Student: Which surface of the target does this nanobody cover? The target is a DUF1801 domain-containing protein, and I number each chain sequentially, without an antibody scheme.

Target: MKTDLVEIFQTIRASIQPYAAMGYTVHENSETGYDLYSEKNIELDGKKITERFFTGVYINGSEVEVKINTSEFTSKNEQLVDFGGDTAGLKITTLDDNKLKEVETLIEIIHTNFKEKQWI

Starting nanobody: QVQLQESGGGLVQPGGSLRLSCAASGFNISSYAMSWVRQAPGEGREWVSSISPVEGIKFYAKSVKGRFTIARDNVKNTLYLLMDSLKSDDTAVYYCAKWNHKKPGGDLSWGQGTQVTVSS

Backbone model:
Amino acid sequence: MKTDLVEIFQTIRASIQPYAAMGYTVHENSETGYDLYSEKNIELDGKKITERFFTGVYINGSEVEVKINTSEFTSKNEQLVDFGGDTAGLKITTLDDNKLKEVETLIEIIHTNFKEKQWI
Amino acid sequence: QVQLQESGGGLVQPGGSLRLSCAASGFNISSYAMSWVRQAPGEGREWVSSISPVEGIKFYAKSVKGRFTIARDNVKNTLYLLMDSLKSDDTAVYYCAKWNHKKPGGDLSWGQGTQVTVSS
């Protein structure tokens, strides 16, 4: 079980980094944040959209935040924290194998949704 | 050997209800993300719903907003999709899918599918 914020952050960052090779663009890459966006152009309601948040991991205060794009989901999921702006996710202060598996699975679900929408 | 067997499909009138089942063997259903995916005639596969491992965080496509419920029974090792207020657009073969977690990018094991037909 990991309880050090930097260790938790780096472990989750390592789970996210391989997706950069799948067409995502790194926007933040620092000691306190790492995130990926899709920059594939789409058209929505007659508007050209040039980027969309995919996922990210951040140190915020005394916890690690994992954020995912929920803009294409219908969710009454009380187990996710609402971060606003069509983002939700998890706040993590301890990391065990089950929590890491949950994080990795959430990211894979969102990636599959991006592929199905042709956002990647 | 991983096996997924879907059942519960059939012919139903618009506004009707069905419960799909996916009996799983060769793995513990609570240890992996599980999804329902559908494919209408002449179309690509469309993601419908997912449930995360362990904590069971539930996700739904906007197209099924408020009408479908994903659930699992860990004792019976069975995944369910409860479908209410069915529309003709819901006509498809419905597949159960298991997420293998070997690679980023949605490595999945699929069942054989069950046909749902919504027509008057």
């Amino acid at each position: 079980m990991k309880t050090d914020l930097v260790e938790i952050f780096q472990t989750i960052r390592a789970s996210i980094q391989p997706y950069a090779a799948m067409g995502y663009t790194v926007h933040e890459n620092s000691e306190t944040g790492y995130d990926l966006y899709s920059e594939k152009n789409i058209e929505l309601d007659g508007k050209k959209i040039t980027e969309r948040f995919f996922t990210g991991v951040y140190i915020n205060g005394s916890e690690v935040e994992v954020k995912i794009n929920t803009s294409e989901f219908t969710s009454k999921n009380e187990q996710l924290v609402d971060f606003g702006g069509d983002t939700a996710g998890l706040k993590i202060t301890t990391l065990d194998d089950n929590k890491l598996k949950e994080v990795e699975t959430l990211i894979e679900i969102i990636h599959t949704n991006f592929k199905e929408k042709q956002w990647i | 050997q991983v096996q997924l067997q879907e059942s519960g499909g059939g012919l139903v009138q618009p506004g009707g209800s069905l419960r799909l089942s996916c009996a799983a063997s060769g793995f513990n259903i609570s240890s992996y993300a599980m999804s329902w995916v559908r494919q209408a005639p002449g179309e690509g596969r469309e993601w419908v719903s997912s449930i995360s491992p362990v904590e069971g965080i539930k996700f739904y496509a906007k197209s099924v907003k408020g009408r479908f419920t994903i659930a699992r029974d860990n004792v019976k090792n069975t995944l369910y999709l409860l479908m209410d207020s069915l529309k003709s657009d819901d006509t498809a073969v419905y597949y159960c899918a298991k997420w293998n977690h070997k690679k980023p990018g949605g490595d999945l094991s699929w069942g054989q599918g069950t046909q749902v037909t919504v027509s008057s």

Tutor: It lies along the target helix running from N98 to E116, and also covers the loop around F73 to L80 and a helical patch at P18, Y19 and M22. Every structure and binding change we discuss is a computer prediction, with nothing measured. Each round makes a substitution in the baseline, the best binder so far.

Student: What happens with I57→H?

Tutor: This CDR2 isoleucine rests against target Q79, L80 and E102. Histidine is predicted to be severely damaging, and the binder has no reliable placement. A polar ring probably fits poorly where an aliphatic chain meets the target's leucine.

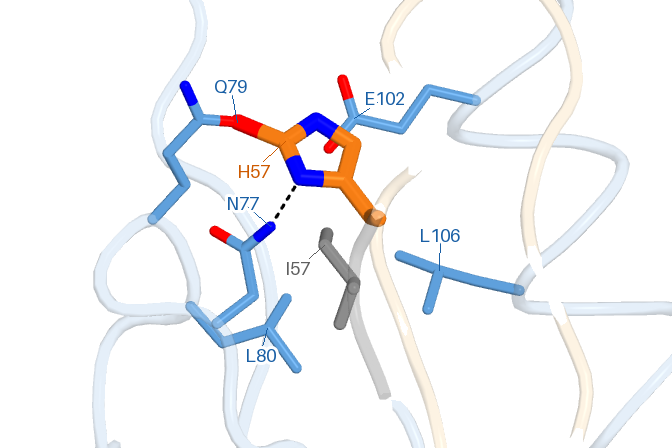
Binder I57→H, with the old side chain gray, the new one orange, and target residues including Q79, L80 and E102 blue. Throughout, dashed lines are the polar contacts of just the one model drawn; only those that persist from model to model count as bonds in the text.

Student: And F59→E, further along CDR2?

Tutor: The phenylalanine sits among target I68, F73, L80, L106 and I109. The change is predicted to be very damaging. No convincing pose emerges, likely because burying a charge among hydrophobic side chains is costly.

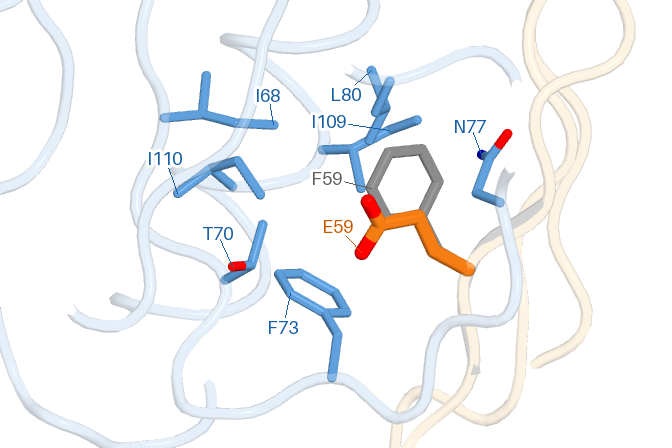
F59→E laid onto the baseline pose, near target I68, F73, L80 and I109.

Student: What about K103→P in CDR3?

Tutor: The lysine only grazes target E108. Proline is predicted to be strongly advantageous and enters the baseline. It merely brushes target E104 and E108, but binder S52 and the backbones of V54 and E55 gain hydrogen bonds to target E102, while some contacts elsewhere lapse. Proline restricts the backbone, so it may hold CDR3 in a shape that seats the whole binder better.

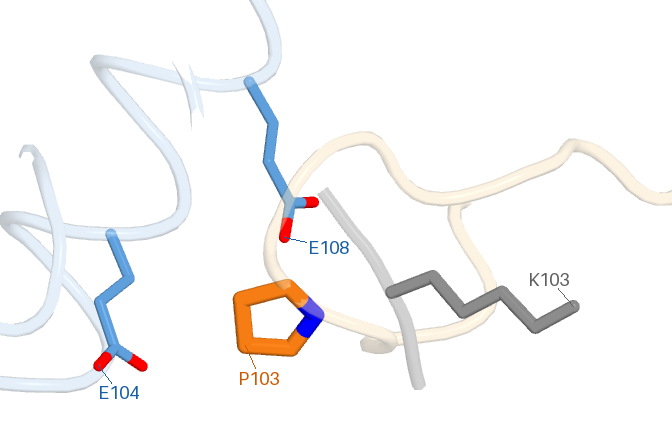
K103→P beside target E104 and E108.

Student: How does H101→V fare?

Tutor: This CDR3 histidine leans on target K101. Replacing it is predicted to be highly damaging. Valine finds no lasting contact, and binder S52 and V54 lose their hydrogen bonds to target E102, although the CDR3 backbone gains bonds to target E108. Histidine's shape or polarity may be needed here.

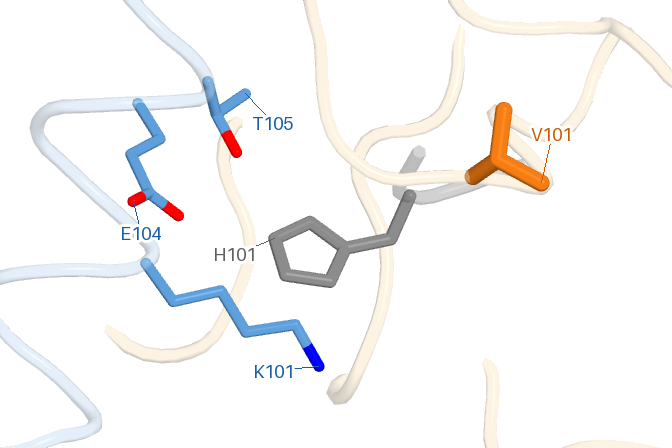
H101→V with target K101, E104 and T105.

Student: What does V54→H do?

Tutor: In CDR2, the valine touches target N98, and its backbone bonds to target E102. The substitution is predicted to be damaging. Histidine still meets target N98, but the backbone bonds from binder positions 54 and 55 to target E102 disappear. Perhaps a polar side chain suits this spot less well.

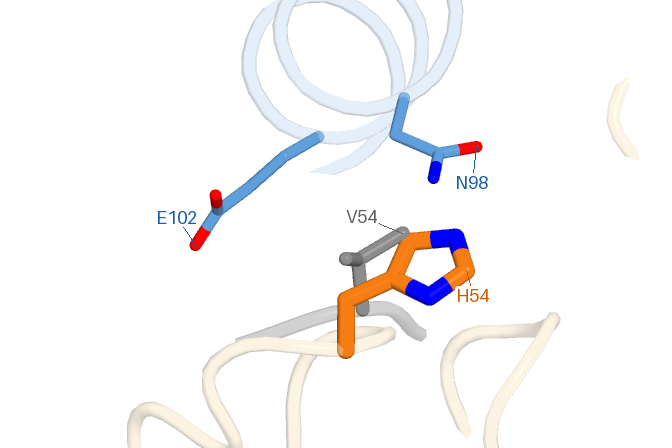
V54→H near target N98 and E102.

Student: And its neighbour, E55→Y?

Tutor: The glutamate forms a salt bridge with target K99 and lies against target E102, bonding to it through the backbone. Tyrosine is predicted to be very damaging. The binder adopts a different pose, with the tyrosine hydrogen bonding to target D97 and touching target L100. Losing the charge while adding bulk may unseat CDR2.

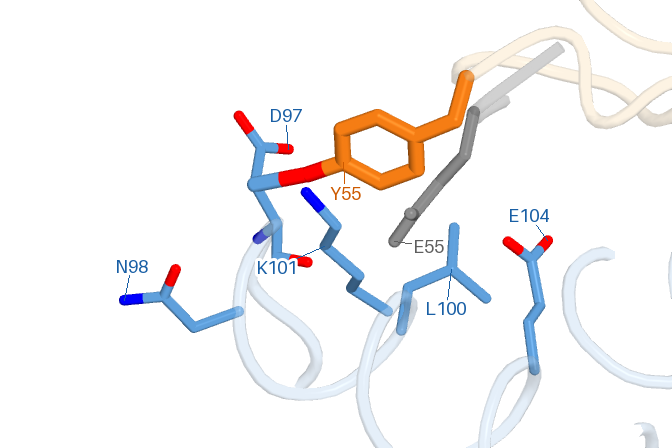
E55→Y with the old binder laid onto the new pose, near target D97, N98 and L100.

Student: What comes of S31→E in CDR1?

Tutor: The serine's backbone hydrogen bonds to target K101. Glutamate here is predicted to be damaging. That bond survives, no salt bridge forms, and binder F59 loses touch with target I68. These contacts offer no clear explanation.

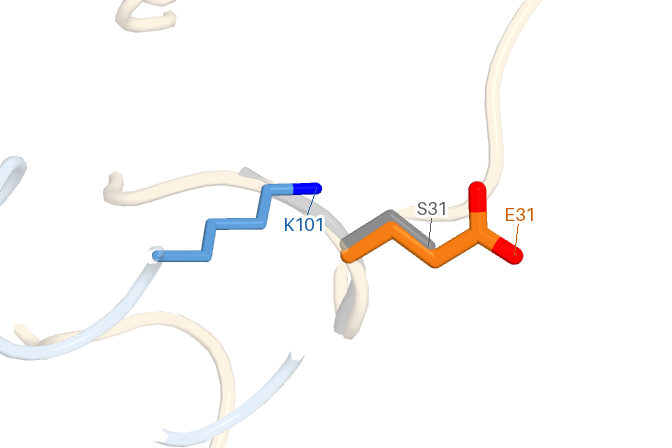
S31→E beside target K101.

Student: Suppose the substitution is H101→W?

Tutor: The baseline histidine still rests on target K101, and this round is predicted to be severely damaging. Tryptophan keeps that contact, but the backbone of binder G105 trades its bond to target Y19 for one to target E108. The larger ring may distort CDR3.

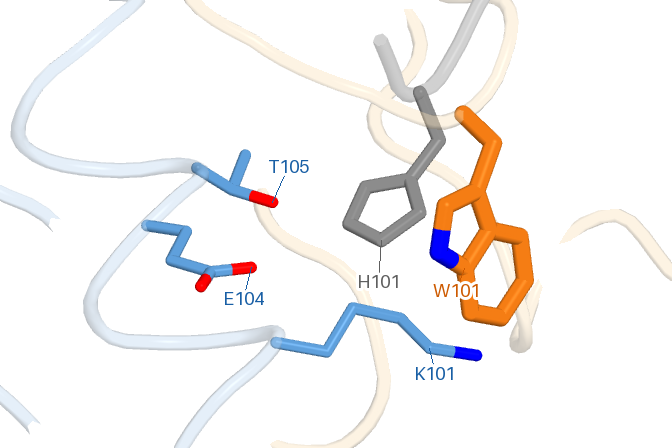
H101→W among target K101, E104 and T105.

Student: How about P104→A?

Tutor: This CDR3 proline nestles against target P18, Y19 and M22. Alanine is predicted to be strongly damaging. Of that patch it retains only P18, which suggests that a methyl group covers too little of this hydrophobic surface.

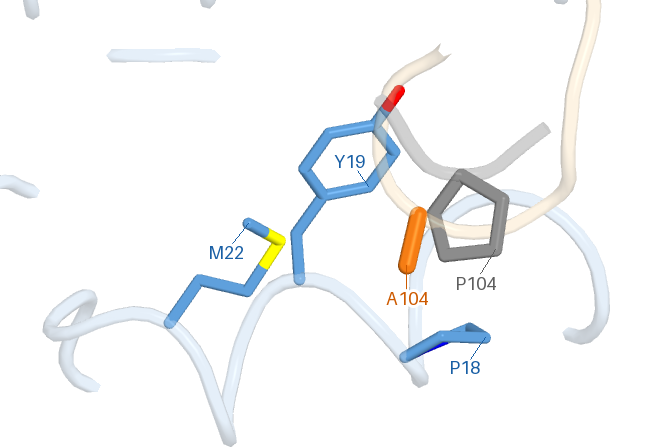
P104→A facing target P18, Y19 and M22.

Student: What is the prediction for F59→D?

Tutor: The ring's partners in this baseline are target I68, F73, L80 and L106. Aspartate is predicted to be highly damaging, leaving no dependable pose. As with glutamate, a carboxylate probably cannot stand in for a ring in this greasy hollow.

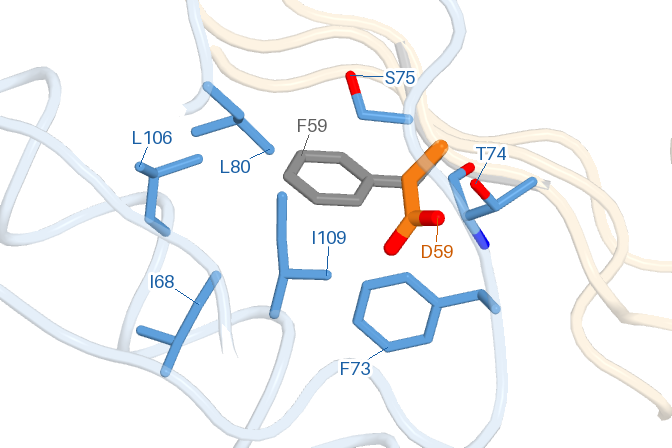
F59→D laid onto the baseline pose, near target I68, F73, L80 and L106.

Student: And I57→Q?

Tutor: Here the isoleucine contacts target Q79 and L80. The swap is predicted to be very damaging, and the binder's placement becomes uncertain. Together with histidine, this points to a need for nonpolar packing.

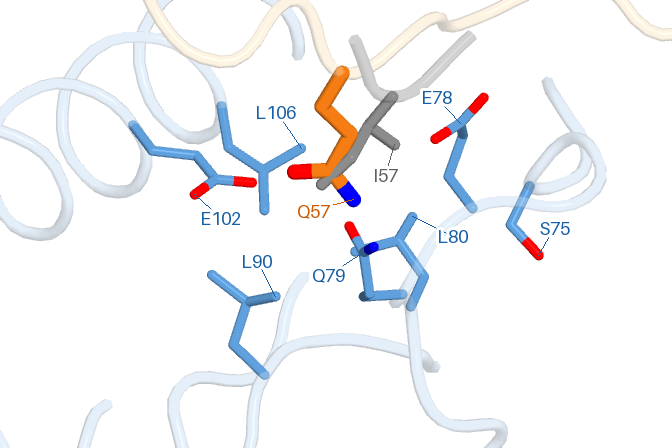
I57→Q with target Q79, L80, E102 and L106.

Student: Where does K102→M lead?

Tutor: This CDR3 lysine makes only glancing contact with target E108. Methionine is predicted to be severely damaging. It has no stable partner, and backbone bonds shift: binder V54 loses target E102, G105 loses target Y19, and binder G105 and G106 gain target E108. The lysine may matter indirectly, through loop shape or its charge near an acidic surface.

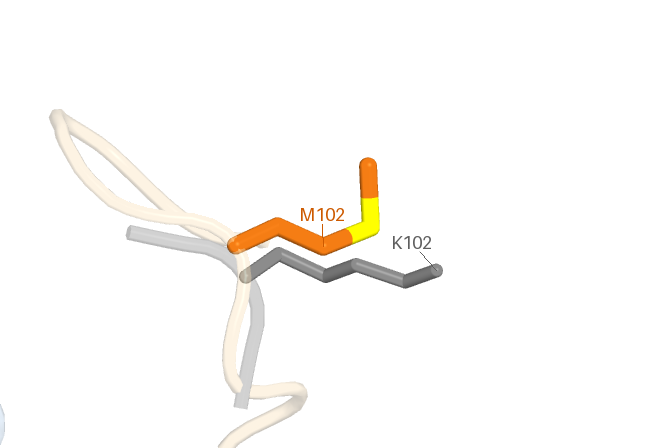
K102→M, with no target residue close enough to draw.

Student: What happens with G106→T?

Tutor: The glycine, also in CDR3, scarcely reaches target E108. Threonine is predicted to be advantageous, so it joins P103 in the baseline. It lightly touches target E108 and T112. Elsewhere, binder K58 moves a backbone bond from target S75 to N77, and binder K62 meets target F73. Its own contacts explain little, though reduced loop flexibility is plausible.

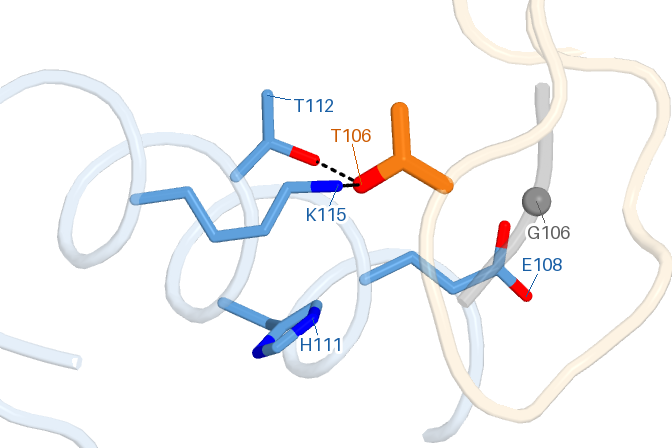
G106→T near target E108, H111, T112 and K115.

Student: How does H101→I compare with that baseline?

Tutor: The histidine now lies against target K101 and E104 and hydrogen bonds to target E104 and E108. Isoleucine is predicted to be strongly damaging. It keeps only the contact with target K101. Considering valine and tryptophan too, the site seems to want a compact ring that can form hydrogen bonds.

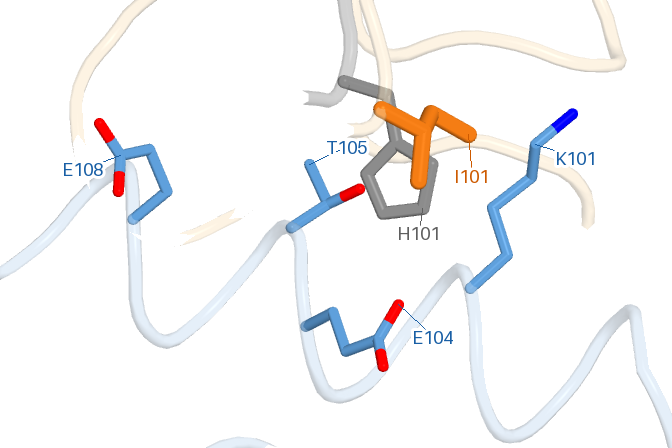
H101→I with target K101, E104, T105 and E108.

Student: What about S52→T in CDR2?

Tutor: The serine hydrogen bonds to target E102. Adding a methyl group is predicted to be damaging. Threonine touches target T105 instead of making that bond, and binder H101 slips off target K101. The branch may turn the hydroxyl away from its partner.

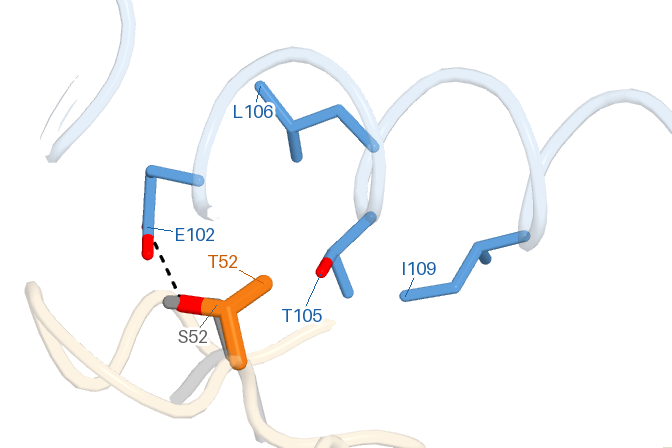
S52→T beside target E102, T105, L106 and I109.

Student: And V54→F?

Tutor: Valine still offers contact with target N98 and a backbone bond to target E102. This substitution is predicted to be advantageous and is carried forward. Phenylalanine lacks that bond but lies against both target N98 and K101, and binder Y32 also reaches that lysine. A nonpolar ring probably suits the lysine's hydrocarbon stem better than histidine does.

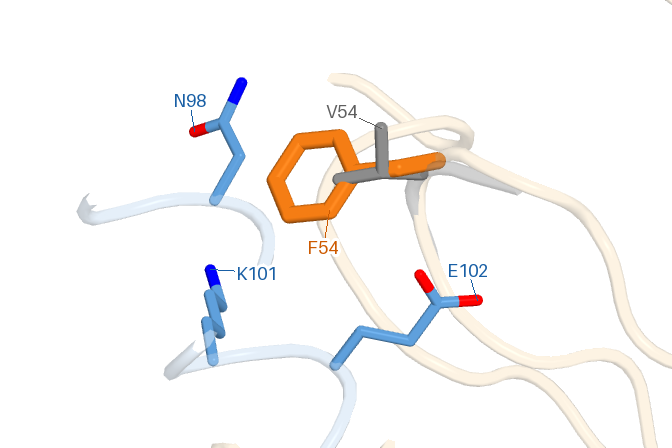
V54→F with target N98, K101 and E102.

Student: What does W99→K do?

Tutor: This CDR3 tryptophan spans target E108, I109 and T112. Lysine is predicted to be very damaging. It retains only target E108, while binder H101 loses its hold on target E104. A thin charged chain apparently cannot replace a broad ring on the helix, even beside a glutamate.

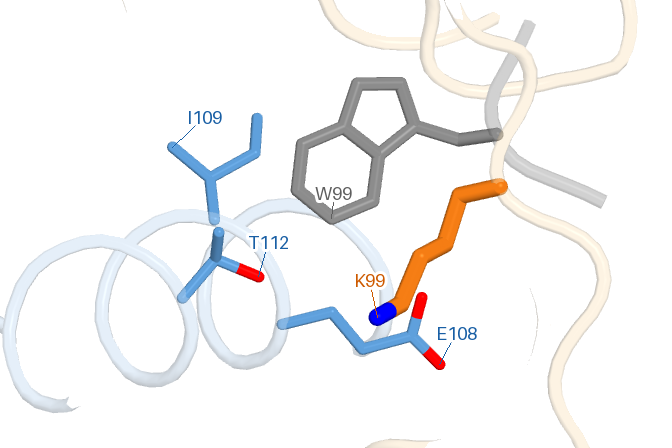
W99→K facing target E108, I109 and T112.

Student: How does P104→G turn out?

Tutor: The proline still covers target P18, Y19 and M22. Removing its ring is predicted to be highly damaging. Glycine only skims target Y19, M22 and H111, and binder G105 loses its backbone bond to target Y19. As with alanine, both packing and rigidity probably suffer.

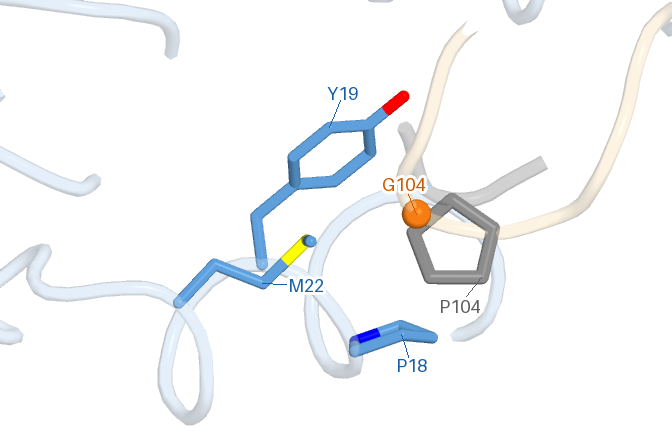
P104→G near target P18, Y19 and M22.

Student: And I57→A?

Tutor: In this baseline, the isoleucine fits against target Q79, L80 and L106. Alanine is predicted to be severely damaging. The pose shifts, alanine meets target E102 instead, and binder S31 and S52 lose their hydrogen bonds to the helix. Being nonpolar seems insufficient without enough bulk to fill the space.

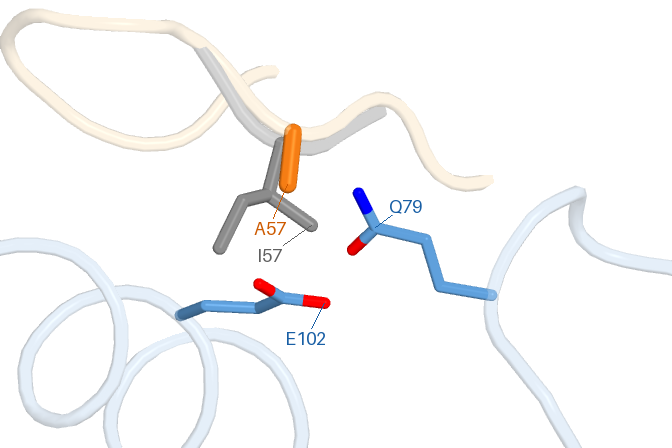
I57→A with the old binder laid onto the new pose, near target Q79 and E102.

Student: Which design is best overall?

Tutor: The one carrying K103→P, G106→T and V54→F. Together they are predicted to be strongly advantageous over the start, and the interface is modelled with confidence.

Its sequence is: QVQLQESGGGLVQPGGSLRLSCAASGFNISSYAMSWVRQAPGEGREWVSSISPFEGIKFYAKSVKGRFTIARDNVKNTLYLLMDSLKSDDTAVYYCAKWNHKPPGTDLSWGQGTQVTVSS

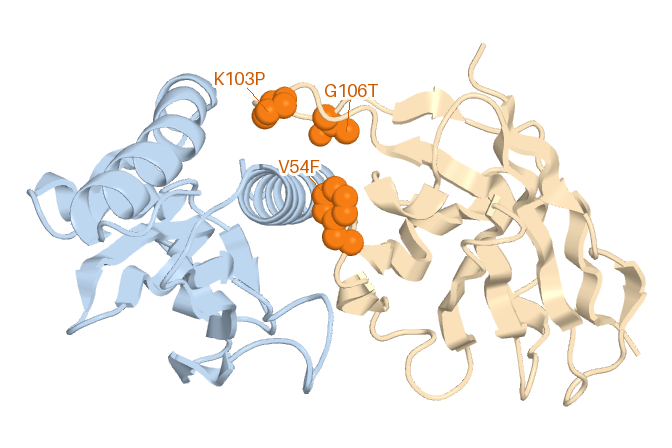
The whole final complex, with the target pale blue, the binder pale orange, and side chains that differ from the start as orange spheres.

Student: So what does this target want from a binder?

Tutor: The predictions favor hydrophobic anchors of the right size. In CDR2, that means aliphatic bulk at I57 and an aromatic ring at F59, covering the surface around target F73, L80 and L106. In CDR3, it means broad W99 across target E108, I109 and T112, and P104 on target P18, Y19 and M22.

Along the helix, they favor precise polar partners: binder S52 for target E102, and binder H101 for target E104 and E108. Binder S31, E55 and K102 are also best kept, though each faces just one alternative here. The predicted gains lie beside the anchors, in a nonpolar ring at binder position 54 against target N98 and K101, and in proline at 103 and threonine at 106, which may steady CDR3.

They argue against charging or shrinking the anchors, making them polar, swapping hydrogen bonding histidine for a hydrophobic residue, and assuming that a residue with little target contact is free to change.